Interviewer: The target is the MftR C-terminal domain-containing protein from Anaeromyxobacter.

Target sequence: MLDAVMIGGRELRPAPLTLRGIHALMKAGHVSKLPGYAELPDHEQLVLMVGFVAAALGVEESWLWDNVGVADFDALRRLFEGVLLASRLVGEKPEPGEAVSR

Starting binder: SKEKLKEYVKNIPDEILAYAFMEILENVPEKLMIPALKLIEFVFEYKEIDLDKIDFSKLSEKDKEKAAEIAKKMMEIFLN

Structure prediction before any mutation:
Amino acid sequence: MLDAVMIGGRELRPAPLTLRGIHALMKAGHVSKLPGYAELPDHEQLVLMVGFVAAALGVEESWLWDNVGVADFDALRRLFEGVLLASRLVGEKPEPGEAVSR
Amino acid sequence: SKEKLKEYVKNIPDEILAYAFMEILENVPEKLMIPALKLIEFVFEYKEIDLDKIDFSKLSEKDKEKAAEIAKKMMEIFLN
Repeated sequence: MLDAVMIGGRELRPAPLTLRGIHALMKAGHVSKLPGYAELPDHEQLVLMVGFVAAALGVEESWLWDNVGVADFDALRRLFEGVLLASRLVGEKPEPGEAVSR
Repeated sequence: SKEKLKEYVKNIPDEILAYAFMEILENVPEKLMIPALKLIEFVFEYKEIDLDKIDFSKLSEKDKEKAAEIAKKMMEIFLN
């Protein structure tokens, strides 16, 4: 079970993307940016994280934008990384960067 | 190849393709998930599938078995 985080007084738990969530991310152009996302400018990384979290959890993007403060960035990143792990889009810690090297 | 993939999927009903996408997402090895997403994105754009109009309850068990075979074939075509 992946760790939950607290944002805006709500407990948010990572969940795997559904086909509907993936489709929404595709239409927003976010899926194509996932490879190499760590090289994106900080604001583009934030947009991507909000998009993936919203799509995976069924939370409104506008709510995230209104409730993620500067103090919540680490929590948002952990939630985003949990969504990627739950969706099998990244490997476990022992193999960081495997998709990059191979 | 993308051109072979277009020819393969163009006559497949959208419900079957959408079900096949779910089969891919549930069954491909972790290392193939990024390629699988790119395949799904390509087919969504080509076929312009509208998920709001998809009704999986109309799929027979034979349709679901066929979708699983289609999922494997699409991955094979896309990766080669």

Designer: All structures and outcomes here are computed predictions, with no laboratory measurement behind them.

Interviewer: Where does the binder variant with p.Glu26Asp and p.Leu51His land relative to the parent sequence, our best design so far?

Designer: Far below it in the prediction, with no reliable bound arrangement. Binder Glu26, in helix 2, only grazes target Arg88, while Leu51, in a loop, rests against target Leu19, Arg20 and His23. A polar histidine may suit that patch poorly, but the two substitutions cannot be separated.

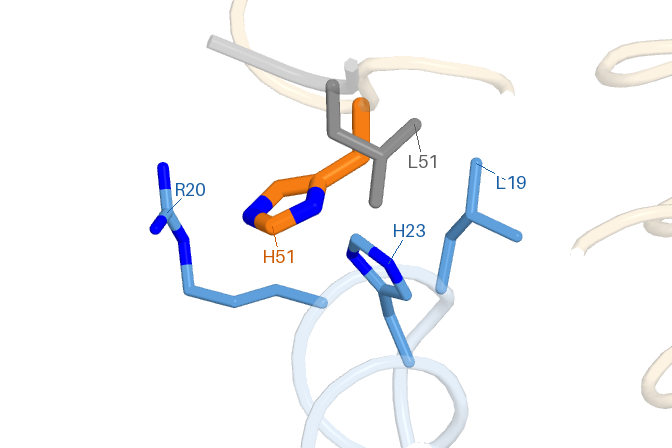
The p.Leu51His substitution beside target Leu19, Arg20 and His23, with the old side chain gray, the new one orange and target residues blue. The close-ups each come from a single predicted structure, whose polar contacts are dashed; the description keeps to bonds found in a majority of the models.

Interviewer: Were the binder to carry p.Met22Ser, how would it fare?

Designer: Likely on par with the parent sequence. Binder Met22, in helix 2, lies against target Leu19, which the small serine scarcely reaches. That contact seems dispensable, perhaps because several other binder residues also cover Leu19.

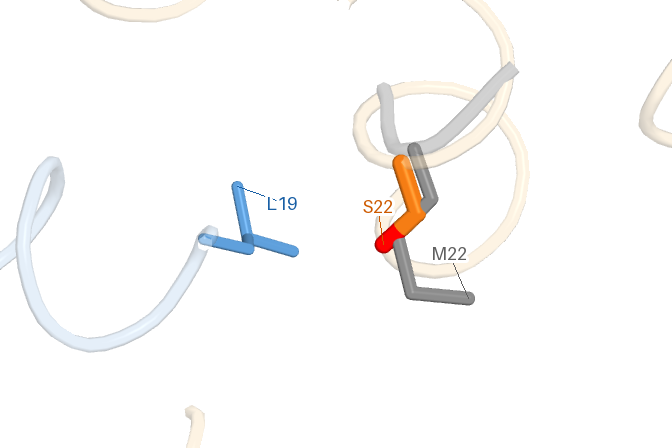
The p.Met22Ser substitution near target Leu19.

Interviewer: Does pairing p.Glu30Asp with p.Phe44Tyr help or hurt?

Designer: It is predicted to hurt badly, leaving the binder's placement uncertain. Both sit in helix 3. Glu30 touches target Arg88 and hydrogen-bonds to the backbone of target Gly91, while Phe44 covers target Leu19, His23 and Met26. Aspartate may fall short, or tyrosine's hydroxyl may lack room or a partner.

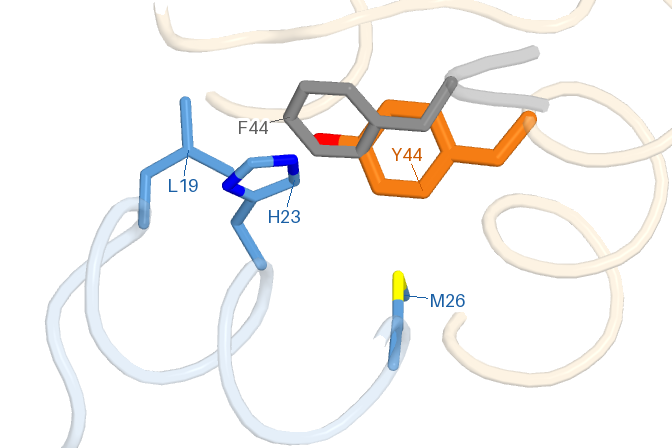
The p.Phe44Tyr substitution beside target Leu19, His23 and Met26.

Interviewer: After p.Lys31Phe, does the binder attach better?

Designer: No, predicted binding is about as before. Neither lysine nor phenylalanine at this helix 3 position keeps a steady hold on the target. Binder Glu30 stops packing against target Arg88, at no evident cost.

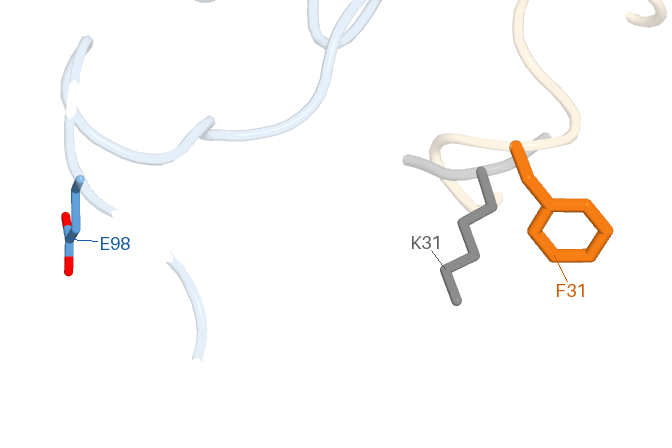
The p.Lys31Phe substitution with target Glu98.

Interviewer: How does the variant with p.Leu25Phe and p.Ile40Arg compare with the parent sequence?

Designer: It falls far below, with no dependable complex predicted. Binder Leu25, in helix 2, nestles against target Leu19 and Ile22, and makes a backbone hydrogen bond with target Arg88. Ile40, in helix 3, meets target Met26. A bulky ring could crowd the first site, or a charge could disrupt the greasy second one.

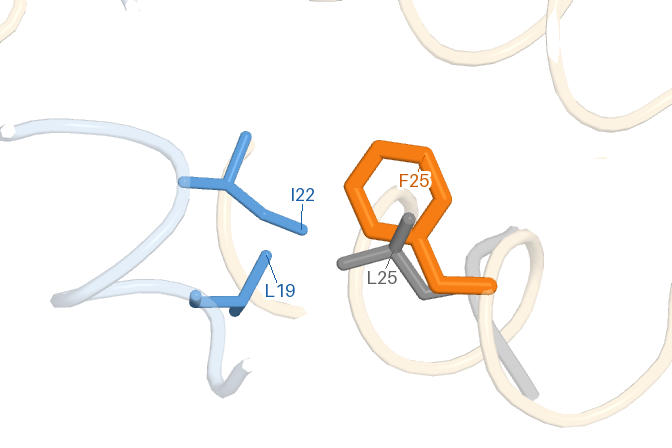
The p.Leu25Phe substitution beside target Leu19 and Ile22.

Interviewer: How would a binder with p.Ala18Ile and p.Glu41Asn fare?

Designer: Likely much worse, and its position on the target is unresolved. Binder Ala18, in helix 2, just brushes target Leu19, and Glu41, in helix 3, leans on target Met26. Isoleucine may be too bulky, or asparagine too short and too poor at supporting a helix.

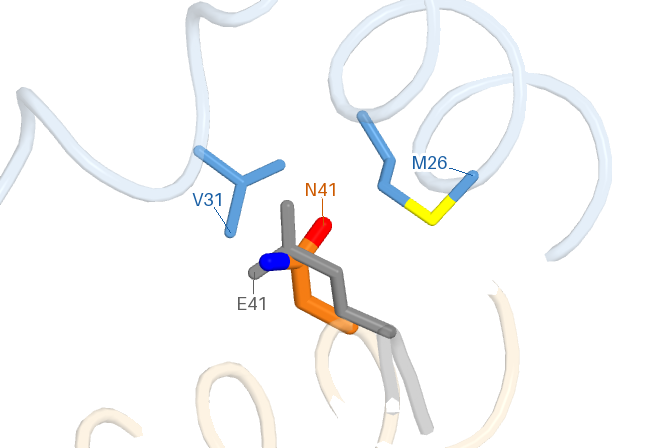
The p.Glu41Asn substitution near target Met26 and Val31.

Interviewer: Do p.Lys31Ile and p.Leu37Gln together help or hurt?

Designer: They hurt greatly in the prediction, which finds no convincing bound position. Binder Lys31 has no lasting contact, but Leu37, in helix 3, fits among target Ile22, Val31 and Leu89. Since position 31 tolerates phenylalanine, I suspect the polar glutamine in that hydrophobic cluster, though it is not tested alone.

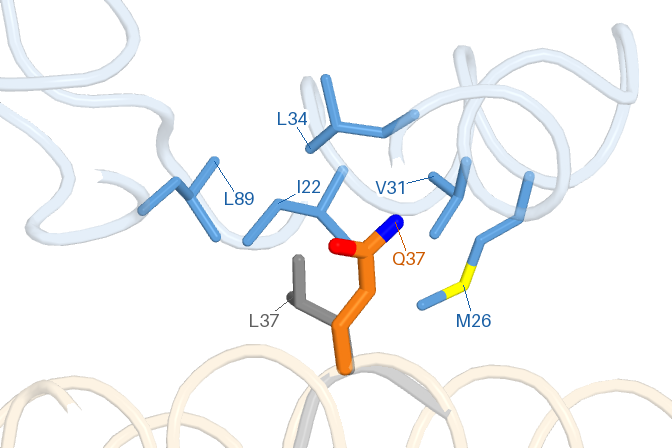
The p.Leu37Gln substitution, with the variant laid onto the earlier design's pose, among target Ile22, Met26, Val31, Leu34 and Leu89.

Interviewer: Does p.Phe44Leu improve attachment?

Designer: No, the binder is expected to attach less well, and its placement becomes uncertain. Leucine keeps the hydrophobic character but probably cannot span target Leu19, His23 and Met26 as the broad ring does. With the earlier tyrosine variant, this suggests a preference for phenylalanine itself.

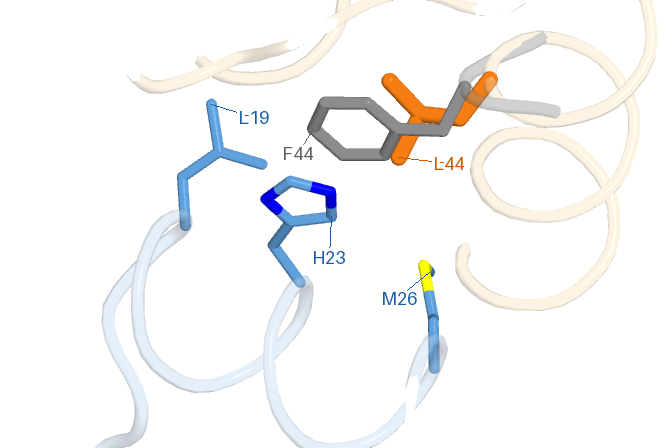
The p.Phe44Leu substitution beside target Leu19, His23 and Met26.

Interviewer: Where does p.Pro29Ala with p.Asp52Glu land?

Designer: Below the parent sequence, as modelled. Both are in binder loops. Pro29 skims target Arg88, and alanine loses even that. Asp52 forms a salt bridge with target Arg20, whereas glutamate hardly touches it despite having the same charge. The lost bridge may explain the decline, though removing proline could also loosen its loop.

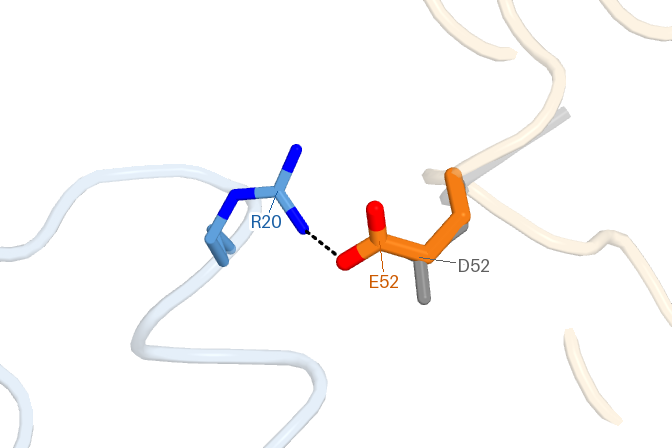
The p.Asp52Glu substitution near target Arg20.

Interviewer: Were the binder to carry p.Lys31His, how would it do?

Designer: Likely about the same. Histidine, like lysine, finds no steady partner on the target. Binder Ile34 gains contact with target Leu34, without apparent benefit.

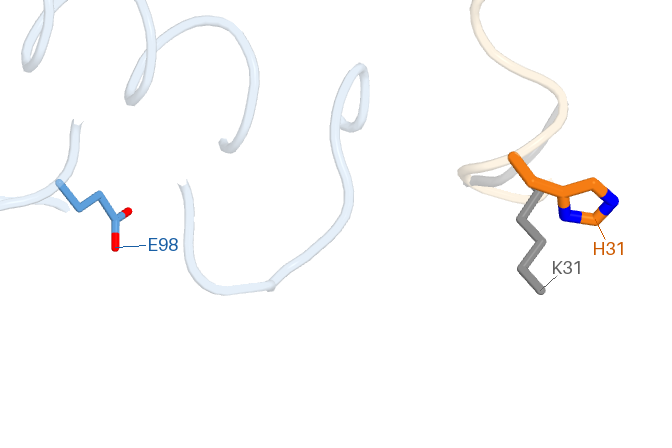
The p.Lys31His substitution with target Glu98.

Interviewer: Does combining p.Met33Leu and p.Asp52Pro help or hurt?

Designer: The computed result is far worse, without a trustworthy bound arrangement. Binder Met33, in helix 3, lies along target Arg88 and Leu89, where branched leucine may fit less well. Proline cannot replace Asp52's salt bridge to target Arg20, and it restricts the backbone. Either could be responsible.

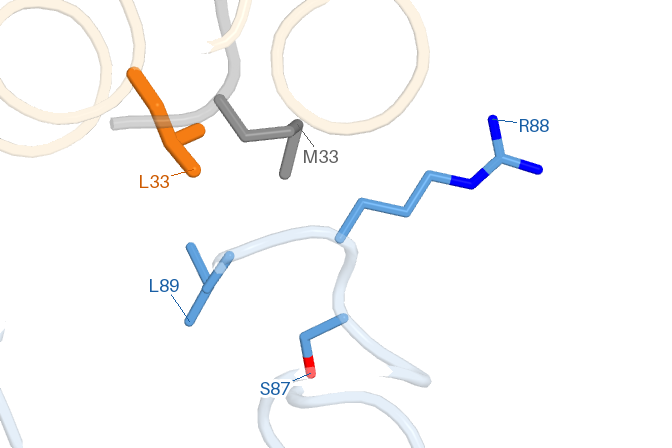
The p.Met33Leu substitution near target Ser87, Arg88 and Leu89.

Interviewer: After p.Glu30Gln, does the binder attach better?

Designer: Yes, far better by prediction, and this becomes the parent sequence. Glu30 has a hydrogen bond to the target's Gly91 backbone. Gln30 instead bonds to the backbone of target Arg88 and Val90, and packs against both, along with Gly91. Glutamine has the same reach, but its amide can donate hydrogen bonds as well as accept them, which probably suits this exposed loop backbone.

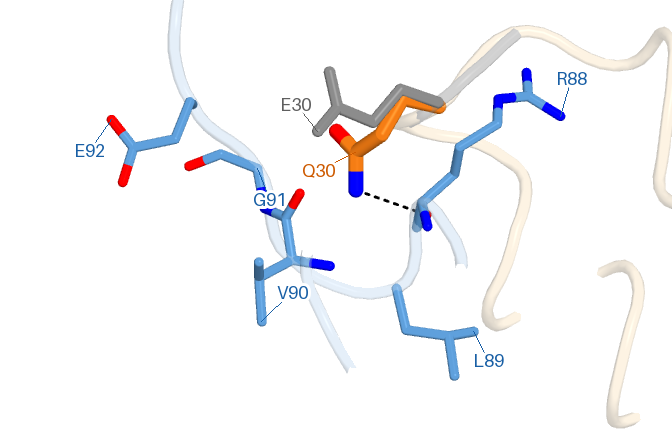
The p.Glu30Gln substitution beside target Arg88, Leu89, Val90, Gly91 and Glu92.

Interviewer: Where does p.Ala18Leu land relative to that new parent sequence?

Designer: Below it, according to the prediction. Leucine makes fuller contact with target Leu19 than alanine does, and binder Ile34 picks up target Leu34. However, binder Phe44 and Leu51 both lose Leu19. Extra bulk at position 18 seems to displace more useful contacts, which would also fit the earlier isoleucine variant.

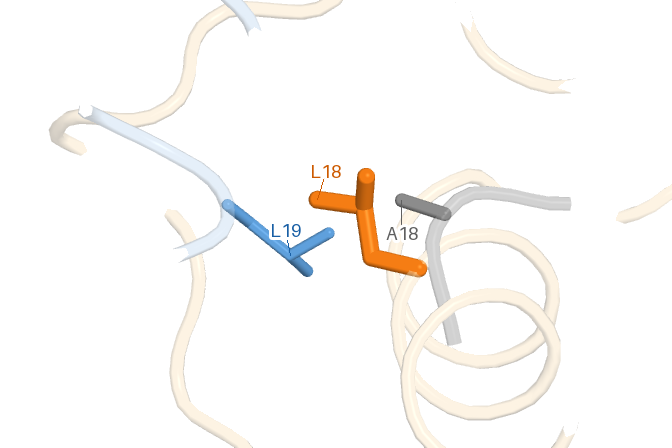
The p.Ala18Leu substitution beside target Leu19.

Interviewer: How would the binder fare with p.Val28Ala and p.Glu41Leu?

Designer: Likely far worse. Binder position 28, in a loop, keeps its backbone hydrogen bond with target Arg88, and Leu41 still meets target Met26. The losses are elsewhere: Gln30's bond to the Arg88 backbone and Ile40's contact with Met26, although binder Ile34 gains target Leu34. The binder may sit differently, but neither substitution can be singled out.

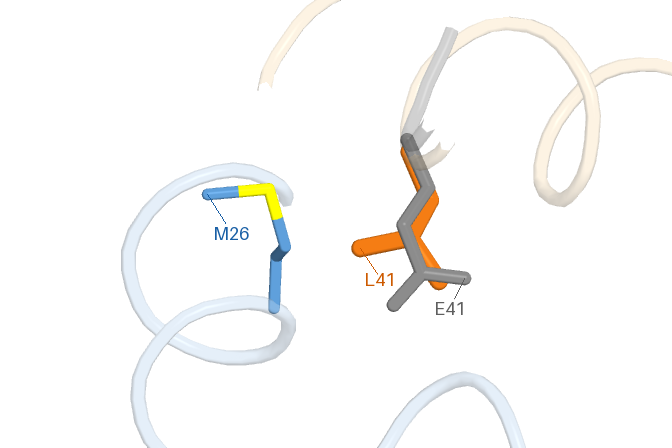
The p.Glu41Leu substitution beside target Met26.

Interviewer: Does p.Phe21Leu help or hurt?

Designer: It is predicted to hurt. Both side chains reach target Leu19 from helix 2, but other contacts rearrange. Binder Met22 loses Leu19, Gln30 loses its bond to the target's Arg88 backbone, and Ile40 trades target Met26 for Ile22. Binder Glu26 gains a backbone bond with Arg88, and Glu41 reaches target Val31, evidently without compensating. The ring may help set the binder's seating.

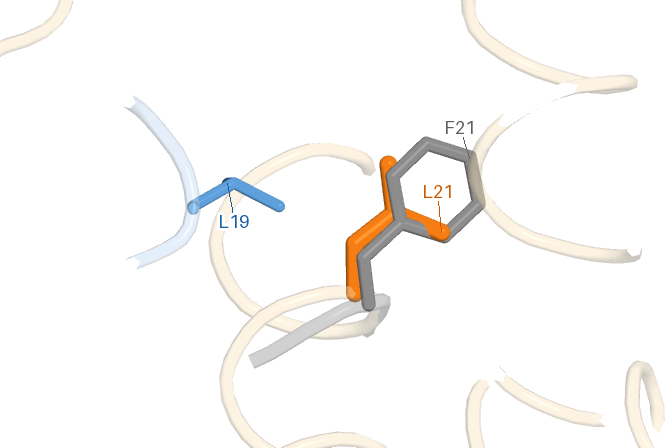
The p.Phe21Leu substitution beside target Leu19.

Interviewer: With p.Ile34Met and p.Glu41Gln, does the binder attach better?

Designer: Yes, predicted binding improves, and both substitutions join the parent sequence. Binder Ile34, in helix 3, only brushes target Leu34, Pro35 and Leu89, whereas the longer methionine settles against Pro35. Gln41 keeps the contact with target Met26, which binder Leu37 now also reaches. Better reach or less charge beside a hydrophobic surface could each contribute, so the credit belongs to the pair.

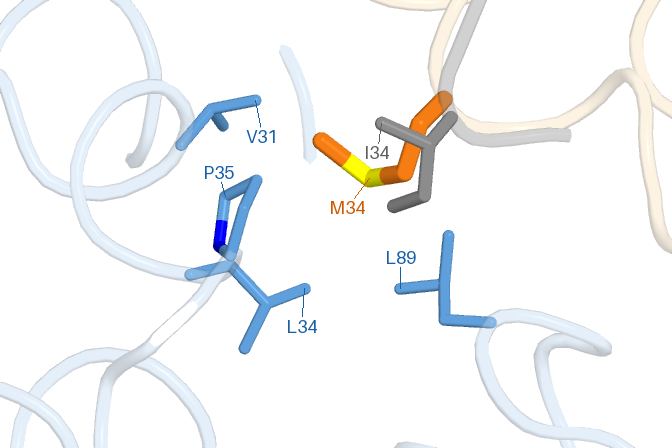
The p.Ile34Met substitution near target Val31, Leu34, Pro35 and Leu89.

Interviewer: Where does the variant with p.Ile40Met and p.Ala71Gly land?

Designer: Below the updated parent sequence, as computed. Binder Met40 extends beyond target Met26 to Leu19, Ile22 and His23, and binder Glu26 gains a backbone bond with target Arg88. Yet binder Phe21 and Phe44 lose Leu19, and Leu25 loses Ile22, so methionine may be crowding its neighbors. Position 71 has no steady target contact either way, but glycine could destabilize helix 4.

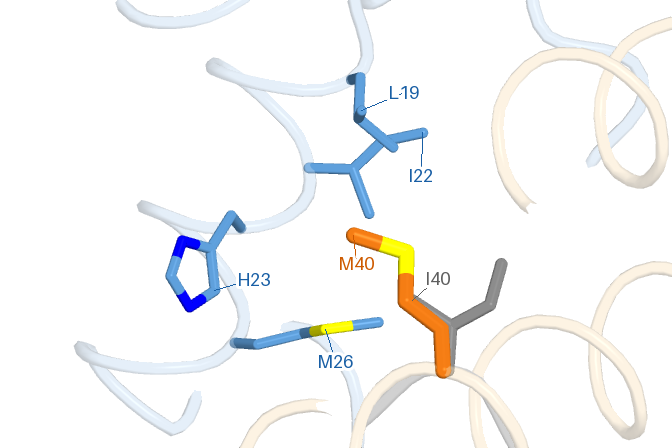
The p.Ile40Met substitution among target Leu19, Ile22, His23 and Met26.

Interviewer: Were the binder to carry p.Asp63Glu, how would it fare?

Designer: Likely on par. This helix 4 position keeps its charge, and neither side chain steadily engages the target.

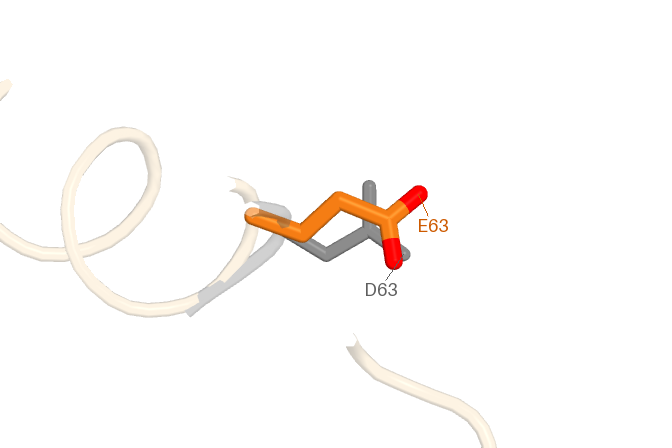
The p.Asp63Glu substitution, with no target residue close enough to be drawn.

Interviewer: Which design is best overall?

Designer: The one carrying p.Glu30Gln, p.Ile34Met and p.Glu41Gln. Its modelled interface is confident, and it is predicted to bind far better than the starting design.

Final binder: SKEKLKEYVKNIPDEILAYAFMEILENVPQKLMMPALKLIQFVFEYKEIDLDKIDFSKLSEKDKEKAAEIAKKMMEIFLN

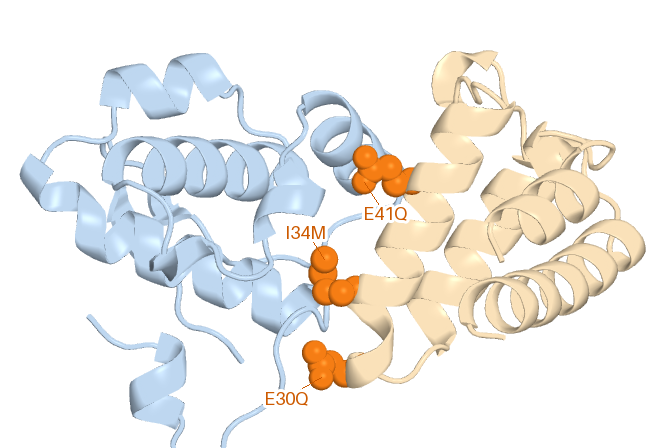
The whole final complex, with the target pale blue, the binder pale orange and side chains that differ from the start as orange spheres.

Interviewer: What does this target want from a binder?

Designer: The predictions favor a closely fitted hydrophobic face with polar contacts at its edges. Binder Phe21, Leu25, Leu37, Ile40, Phe44 and Leu51 together cover the target's helical surface at Leu19, Ile22, His23, Met26 and Val31. Phenylalanine is preferred to leucine at both 21 and 44.

At one edge, the target loop around Arg88 favors a neutral amide at binder position 30, the clearest single gain. Binder Leu25 and Val28 add backbone hydrogen bonds, and Met33 lies against target Arg88 and Leu89. At the other edge, short, acidic Asp52 pairs with target Arg20. Binder Met34, on target Pro35, and Gln41, on target Met26, are favored together.

The predictions argue against extra bulk at binder position 18 and, less certainly because those substitutions come in pairs, against polar or charged residues in the hydrophobic face or replacing Asp52. Binder positions 22, 31 and 63 tolerate the single substitutions tried. Above all, avoid giving one side chain more contact at the expense of its neighbors' hold on the target.